Designing a minibinder against an archaeal 16S rRNA aminocarboxypropyltransferase

The starting design is a helical minibinder of 85 residues that lies against its target, an archaeal 16S rRNA aminocarboxypropyltransferase, mainly through helix 4. All structures and binding outcomes here are predicted from models, not measured.

Target: MKLFVYNALECDPEKCTAIRLEKNDKVEAFYQIRKIPREVILLDPLTEKAFSPADEEIVEQHGLLAVDCSWKNIDSIGEIRTGRESRSLPYLVAANPTHYGRPTILSTVESLAAALCILGHREKAESLLEGFKWGHTFFELNEEPLEAYSKAEDSAEIVRIQEEFLPGEMT

Starting design: NLEKLFEKFARLMREAAEESGDEEFLKEAEEIMREFAKARSEGSLEGILDAMRKLYTILGKYGMDDHFMNNAFIIYQKLRVKAAQ

Structure prediction before any mutation:
């Protein structure tokens, strides 16, 4: 299974999970959109279709792409999205120190690890997070939802399952 | 229930507009609210979800406080659950 990252170089290099993953040979990093393989599955928070176990075969054959860019430059996902299949992750919470407990701001490594868990590749997900002192906390925070998502048949079921984990009151 | 979620979405947008001093944010937010109102009047849940994705995007793009992003995401996901039922 091939794991890819497009890195927009918008984060502090010492805190950037994408740079750490590349340095540890866990992912292949791209710094130019034109070099990204065409047939990858793109993790994209702005797409309608949820990532699910039904994506296993495509991800195995063509790989999985995460994008490391700021929300200020989220429009750049549009260039990457064109001509590619995109998936959004279901509800999960961040363990990284910058956004601890926040549902919308997973780090690049957390996004890849979540996708691997949903596909049933828990050991590979653990390998990605080994280099991060907070990595085990990600699994502790998300153990129940990740297990439930991994048993889903398809995207529609992922969307229904996440209802159990959404906060009841938030505002 | 769907109407309660629609009201939360509208309130979140108004609160973000009141807190923002950025005229470009306000212009984009106003356009999104018109799309939301149109989709709501037509009973188009897909149109409402699209408007919410756009709101979510501009909240992040213009650097609004994280509580707006988090609330918008939760409302959006609850609506997606309803749409799948």
């Amino acid at each position: 299974m091939k794991l890819f990252v497009y890195n927009a170089l918008e984060c502090d290099p010492e805190k950037c999970t994408a740079i750490r993953l590349e340095k540890n040979d866990k992912v292949e990093a791209f710094y130019q959109i034109r070099k990204i393989p065409r047939e990858v599955i793109l993790l994209d928070p702005l797409t309608e279709k949820a990532f699910s176990p039904a994506d296993e075969e495509i991800v195995e054959q063509h790989g999985l792409l995460a994008v490391d860019c700021s929300w200020k430059n989220i429009d750049s996902i549009g260039e990457i999205r064109t001509g590619r299949e995109s998936r959004s992750l279901p509800y999960l919470v961040a363990a990284n120190p910058t956004h601890y407990g926040r549902p919308t701001i997973l780090s690049t490594v957390e996004s890849l690890a979540a996708a691997l868990c949903i596909l049933g590749h828990r050991e590979k997900a653990e390998s990605l997070l080994e280099g991060f002192k907070w990595g085990h906390t990600f699994f502790e925070l998300n153990e129940e939802p990740l297990e439930a998502y991994s048993k889903a048949e398809d995207s529609a079921e992922i969307v229904r399952i996440q209802e159990e984990f959404l906060p009841g009151e938030m505002t | 229930n769907l109407e309660k979620l629609f009201e939360k979405f509208a309130r979140l947008m108004r609160e973000a507009a009141e807190e923002s001093g950025d005229e470009e944010f306000l212009k984009e937010a106003e356009e999104i609210m018109r799309e939301f109102a149109k989709a709501r009047s037509e009973g188009s849940l897909e149109g409402i979800l699209d408007a919410m994705r756009k709101l979510y995007t501009i909240l992040g793009k213009y650097g609004m406080d994280d509580h707006f992003m988090n609330n918008a995401f939760i409302i959006y996901q609850k609506l997606r659950v309803k749409a799948a039922q």

The site consists largely of target loops. The early part of binder helix 4 meets the target's W71 and R102 to T104, its middle meets L166 to M170, and its end reaches a target helix bearing V159, Q162 and E163. Binder helix 3 adds contacts with the target's L46, W71, T104 and D75.

Each mutant is built on, and compared with, the working design, meaning the best so far. Substitutions are always in the binder, and the partners they touch belong to the target.

1. K8R and Q85R change residues in helix 1 and at the chain's end that only graze the target's E169 and E163, respectively. The mutant ranks about level with the starting design, which is kept. Each arginine forms a salt bridge with its glutamate, but exposed charge pairs compete with water and may add little.

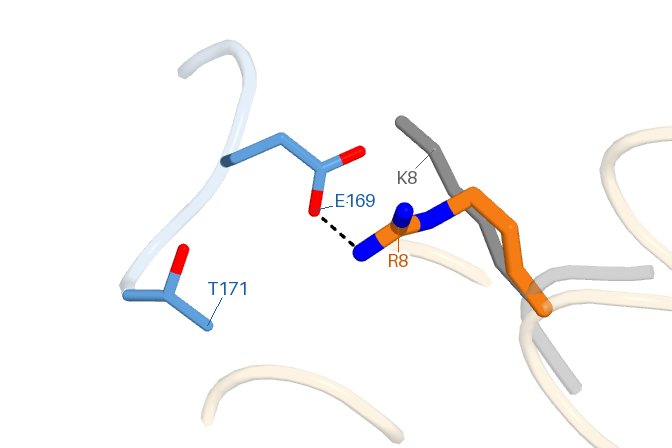
K8R beside target E169 and T171, with the old side chain gray, the new one orange and target residues blue. Dashes in these pictures mark polar contacts in a single prediction; the text counts only contacts that most of the models share.

2. Y56F removes the hydroxyl from a helix 3 tyrosine lying against L46, W71 and T104. R80K replaces a helix 4 arginine that hydrogen-bonds to the E48 backbone and touches V159. Predicted binding is essentially unchanged, and neither is adopted. F56 retains only L46, while K80 touches E48 and hydrogen-bonds to S88 and the T47 backbone. Binder K61 loses its salt bridge with D75. Gains and losses may cancel.

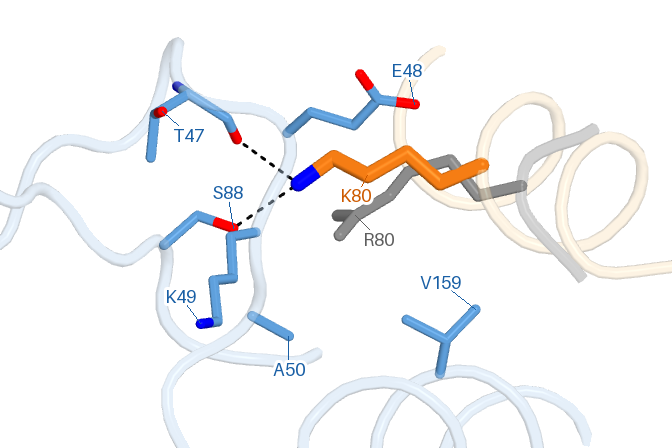
R80K with target T47 to A50, S88 and V159.

3. R53E reverses a helix 3 charge that brushes L46 and E48, and I74M lengthens a helix 4 side chain resting on P167 and M170. This mutant scores far below the working design and is dropped. It has no reliable modeled placement. Repulsion from the target's E48 or crowding by methionine could be responsible.

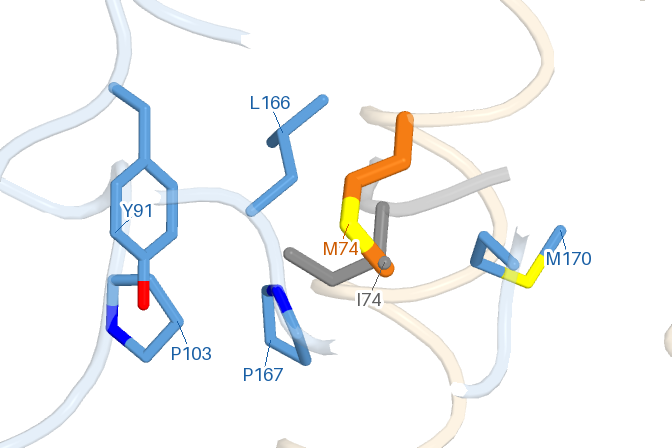
I74M with target Y91, P103, L166, P167 and M170.

4. Y56L replaces the tyrosine touching L46, W71 and T104, while H67R changes a helix 4 residue with no lasting target contact. The pair ranks better and gives the new working design. L56 touches only L46, and R67 has no steady partner. Binder T57 gains the target's I74, and binder K61 loses D75. A smaller residue at 56 may let helix 3 settle more comfortably, though the contacts do not clearly explain the gain.

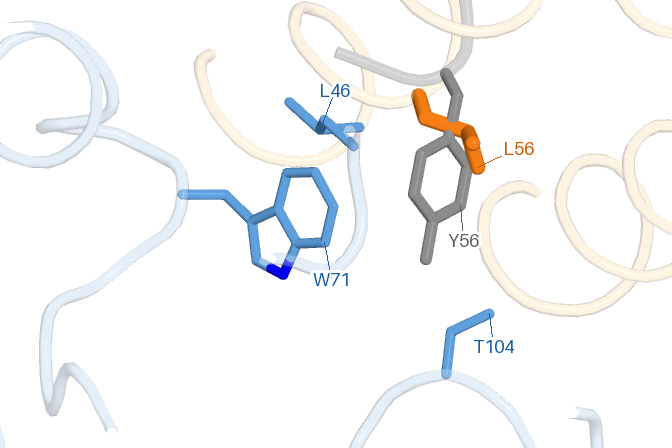
Y56L with target L46, W71 and T104.

5. T57V changes the helix 3 threonine touching the target's I74. In helix 4, N71F replaces an asparagine bonded to the T171 backbone, I74V trims a contact with P103, P167 and M170, and Y76R replaces a tyrosine that skims P45 to T47. Together they are predicted to improve binding, and all are carried forward. V57 meets L46, F71 covers M170 and T171, and V74 keeps P167 and M170. R76 hydrogen-bonds to the backbone of P45, L46 and T47 and forms a salt bridge with E48. Arginine suits a loop's exposed carbonyls and phenylalanine suits methionine, but the credit cannot be divided.

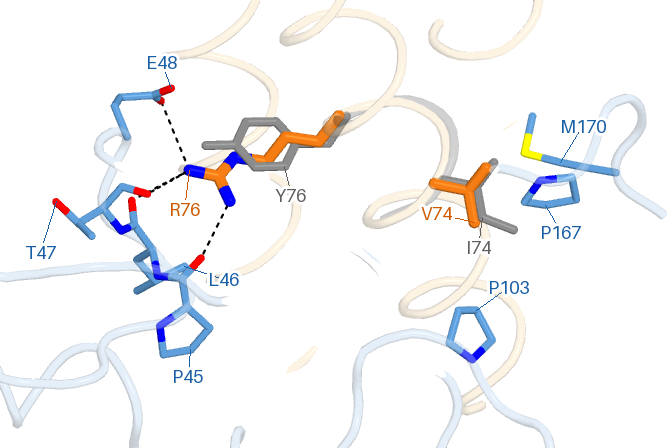
I74V and Y76R with target P45 to E48, P103, P167 and M170.

6. V57I enlarges a contact with L46, and K61D reverses a charge at the edge of W71 and K72. Q77D replaces a helix 4 glutamine that hydrogen-bonds to Q162 and touches L166. R80A removes bonds to S88 and the E48 backbone, along with contact with V159. The mutant is far inferior by the score and is discarded. The model cannot place it with confidence. One possible cause is that aspartate at 77 puts a short, charged group beside nonpolar L166.

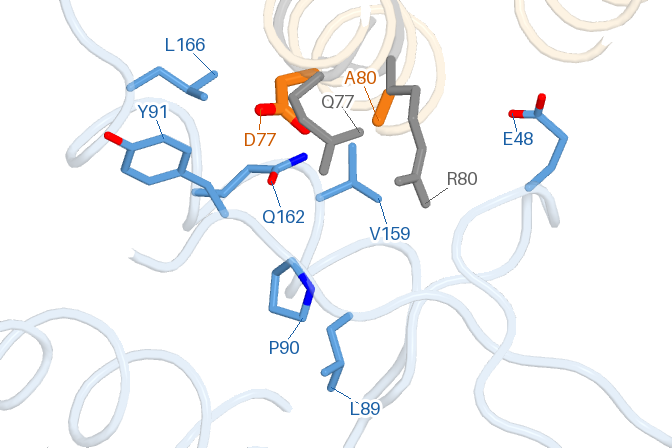
Q77D and R80A, laid onto the earlier design's pose, with target E48, L89 to Y91, V159, Q162 and L166.

7. Along helix 4, F71M replaces the ring on M170 and T171, and Q77M the glutamine at Q162 and L166. R80Y replaces the arginine at E48, S88 and V159, and A84E an alanine just reaching V159. The score is about the same, so the working design stands. The binder shifts: M71 keeps M170, M77 meets A50, S88 and V159, Y80 lies against E48 and K49, and E84 finds no steady partner. New nonpolar contacts may offset the lost hydrogen bonds.

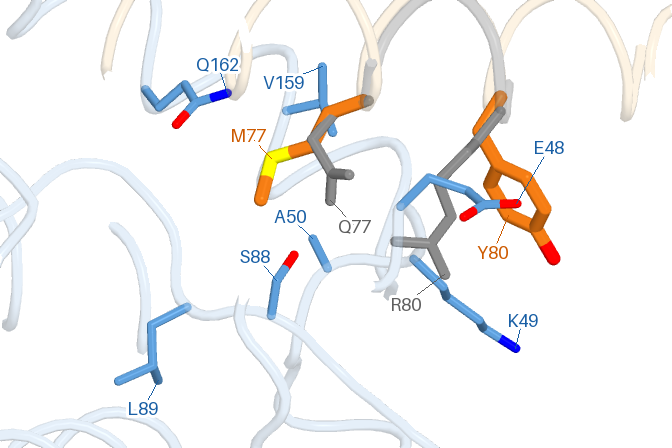
Q77M and R80Y, with the old binder laid onto the new pose, near target E48 to A50, S88, L89, V159 and Q162.

8. L56Y restores tyrosine where leucine touches L46, and A84E replaces the alanine near V159. The mutant ranks worse and is set aside. Y56 adds W71, and E84 lies against A156 and V159. Binder F73, however, gives up P45 and W71 for Y91. The tyrosine may displace F73, which would agree with the gain that accompanied Y56L, although neither substitution is tested alone.

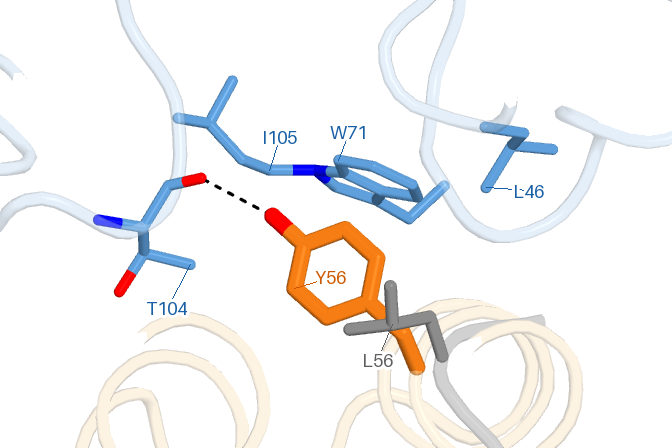
L56Y with target L46, W71, T104 and I105.

9. V57K puts a charge on the residue touching L46, and G60L adds a helix 3 side chain near W71 and K72. D66T removes a helix 4 hydrogen bond to H99, and A84E again replaces the alanine near V159. The set is predicted to impair binding and is not kept. K57 retains L46 and pairs with D75, L60 meets W71, T66 touches R102 and I105, and E84 only grazes K49. The binder moves, and its R53, M69 and N70 lose L46, W71 and R102, respectively. Added bulk on helix 3 may push it out of position.

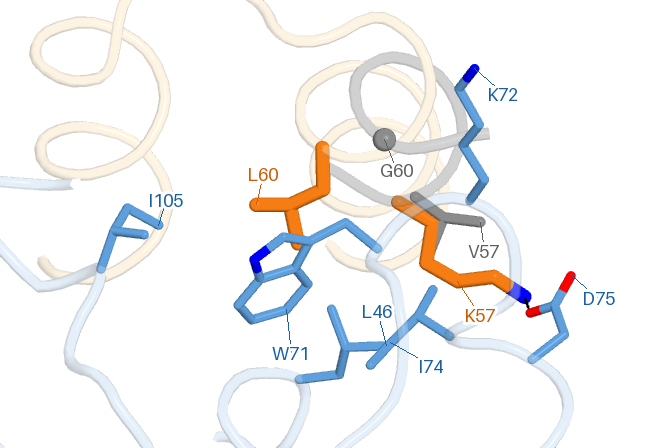
V57K and G60L with target L46, W71, K72, I74, D75 and I105.

10. E30R changes a helix 2 residue with no steady target contact, and R80L replaces the arginine that bonds to E48 and S88 and touches V159. The mutant scores above the working design and takes its place. R30 remains without a partner, and L80 simply rests against E48. The arginine's hydrogen bonds thus appear dispensable. Leucine may fit at a lower cost in desolvation, or R30 may help indirectly.

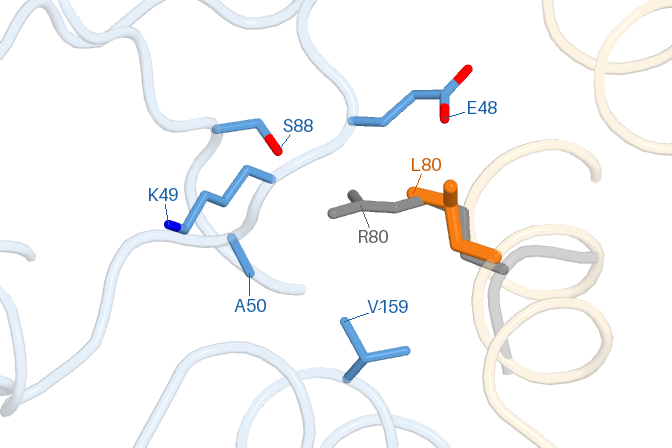
R80L with target E48 to A50, S88 and V159.

11. R53L replaces an arginine now lying against L46, and V81A shrinks the helix 4 valine touching V159 and E163. The pair ranks far worse and is rejected. No dependable arrangement of the complex emerges. Alanine may leave a gap against the target helix, though losing the binder's R53, as in mutant 3, could also matter.

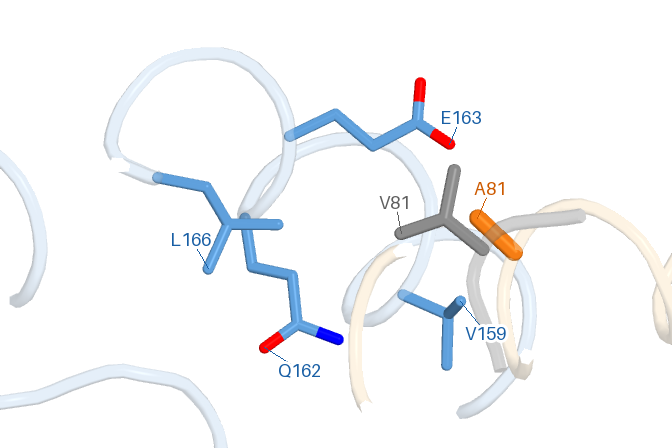
V81A with target V159, Q162, E163 and L166.

12. V74I enlarges the valine on P167 and M170, and I75F puts a ring in place of a neighboring M170 contact. R76V removes hydrogen bonds to the L46 and T47 backbone, and Q85H alters the terminal residue near E163. Predicted binding is greatly impaired, so none is retained. Binder I74 adds P103, F75 and H85 hardly reach the target, and V76 touches L46. Despite some gains elsewhere, binder V57 loses L46, Q77 its bond to Q162, and K78 its contact with L166. Valine's inability to replace the arginine's bonds is a plausible contributor.

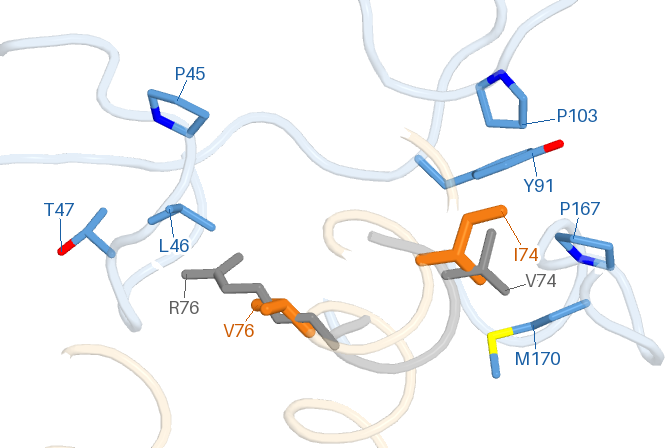
V74I and R76V with target P45 to T47, Y91, P103, P167 and M170.

13. F71L replaces the ring covering M170 and T171, and V81W greatly enlarges the valine on V159 and E163. By the score the mutant is far inferior, and the working design stays. L71 keeps only M170, while W81 adds R160 to the valine's partners. Since M71 also lost T171 without an overall penalty, suspicion falls more on tryptophan, which may be too bulky here.

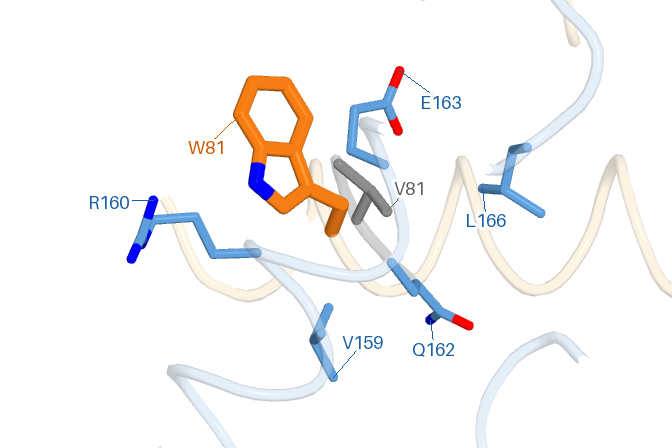
V81W with target V159, R160, Q162, E163 and L166.

14. V74I again enlarges the residue on P167 and M170. K78L replaces a helix 4 lysine that touches L166 and hydrogen-bonds to the P167 and G168 backbone. The mutant scores far lower and is abandoned. Its position on the target is uncertain. Leucine's side chain cannot donate hydrogen bonds, and the extra bulk at 74 may compound that loss.

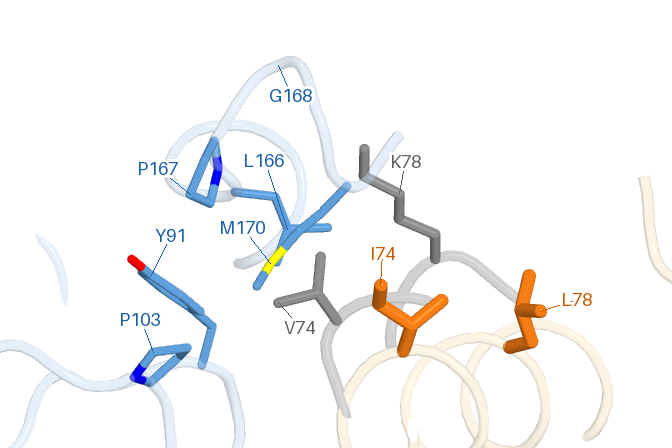
V74I and K78L with target Y91, P103, L166 to G168 and M170.

15. A37L changes a helix 2 residue lacking steady target contact, I75L reshapes a contact with M170, and A84E replaces the alanine near V159. The mutant is superior by the score and becomes the working design. L37 gains no partner, L75 keeps M170, and E84 lies against A156 and V159 while forming a salt bridge with R160. Binder K78 loses L166 and its bond to G168. The salt bridge, absent from earlier A84E mutants, may help, but so may the leucines, which favor helical structure.

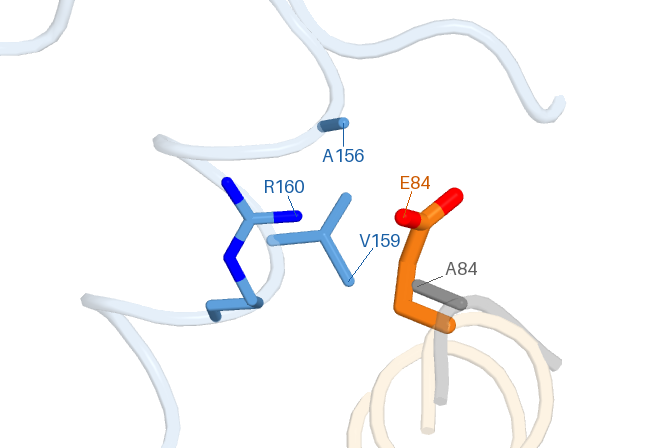
A84E with target A156, V159 and R160.

16. In helix 4, N70L replaces an asparagine against R102 and P103, and F73Q replaces the ring touching W71, T104 and I105. The mutant ranks worse and is not adopted. L70 reaches Y91, P103, L166, P167 and M170, while Q73 hydrogen-bonds to S88 and the P45 and T47 backbone. The binder shifts, and its K8, M69 and F71 lose M170, I105 and T171, respectively. The new contacts apparently fail to compensate for the lost aromatic packing and the movement.

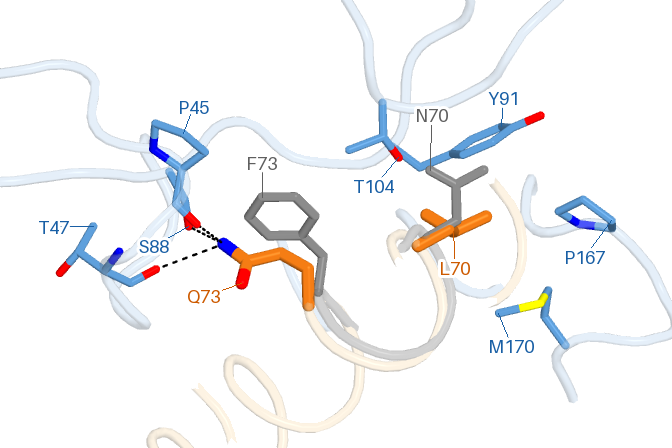
N70L and F73Q, with the old binder laid onto the new pose, near target P45, T47, S88, Y91, T104, P167 and M170.

The best design overall is mutant 15, which carries E30R, A37L, Y56L, T57V, H67R, N71F, I74V, I75L, Y76R, R80L and A84E. It ranks far better than the start, and its interface is predicted with confidence.

Final design: NLEKLFEKFARLMREAAEESGDEEFLKEAREIMREFLKARSEGSLEGILDAMRKLLVILGKYGMDDRFMNFAFVLRQKLLVKAEQ

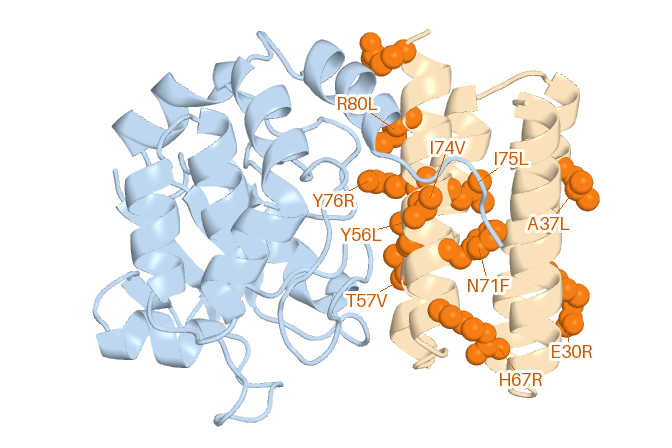
The final complex, with the target pale blue, the binder pale orange and side chains that differ from the start as orange spheres.

Because substitutions came in groups, preferences at single positions remain inferences. The predictions favor a binder whose helix 4 offers well-fitted nonpolar side chains: M69 and F73 against the target's W71 and I105, F71, V74 and L75 around M170, L80 beside E48, and V81 against V159 and E163. They favor polar groups that can reach specific partners: R76 at the target's P45 to T47 backbone, K78 at the P167 backbone, Q77 at Q162, and E84 where it can pair with R160. On helix 3, they favor keeping R53 and V57 against L46, with leucine at 56.

The predictions argue against anything larger than valine at binder positions 57 and 74, a much smaller or larger residue at 81, a polar replacement for F73, and removal of the backbone-bonding side chains at 76 and 78. Extra contacts or salt bridges alone do not ensure better predicted binding, especially when they disturb the existing fit.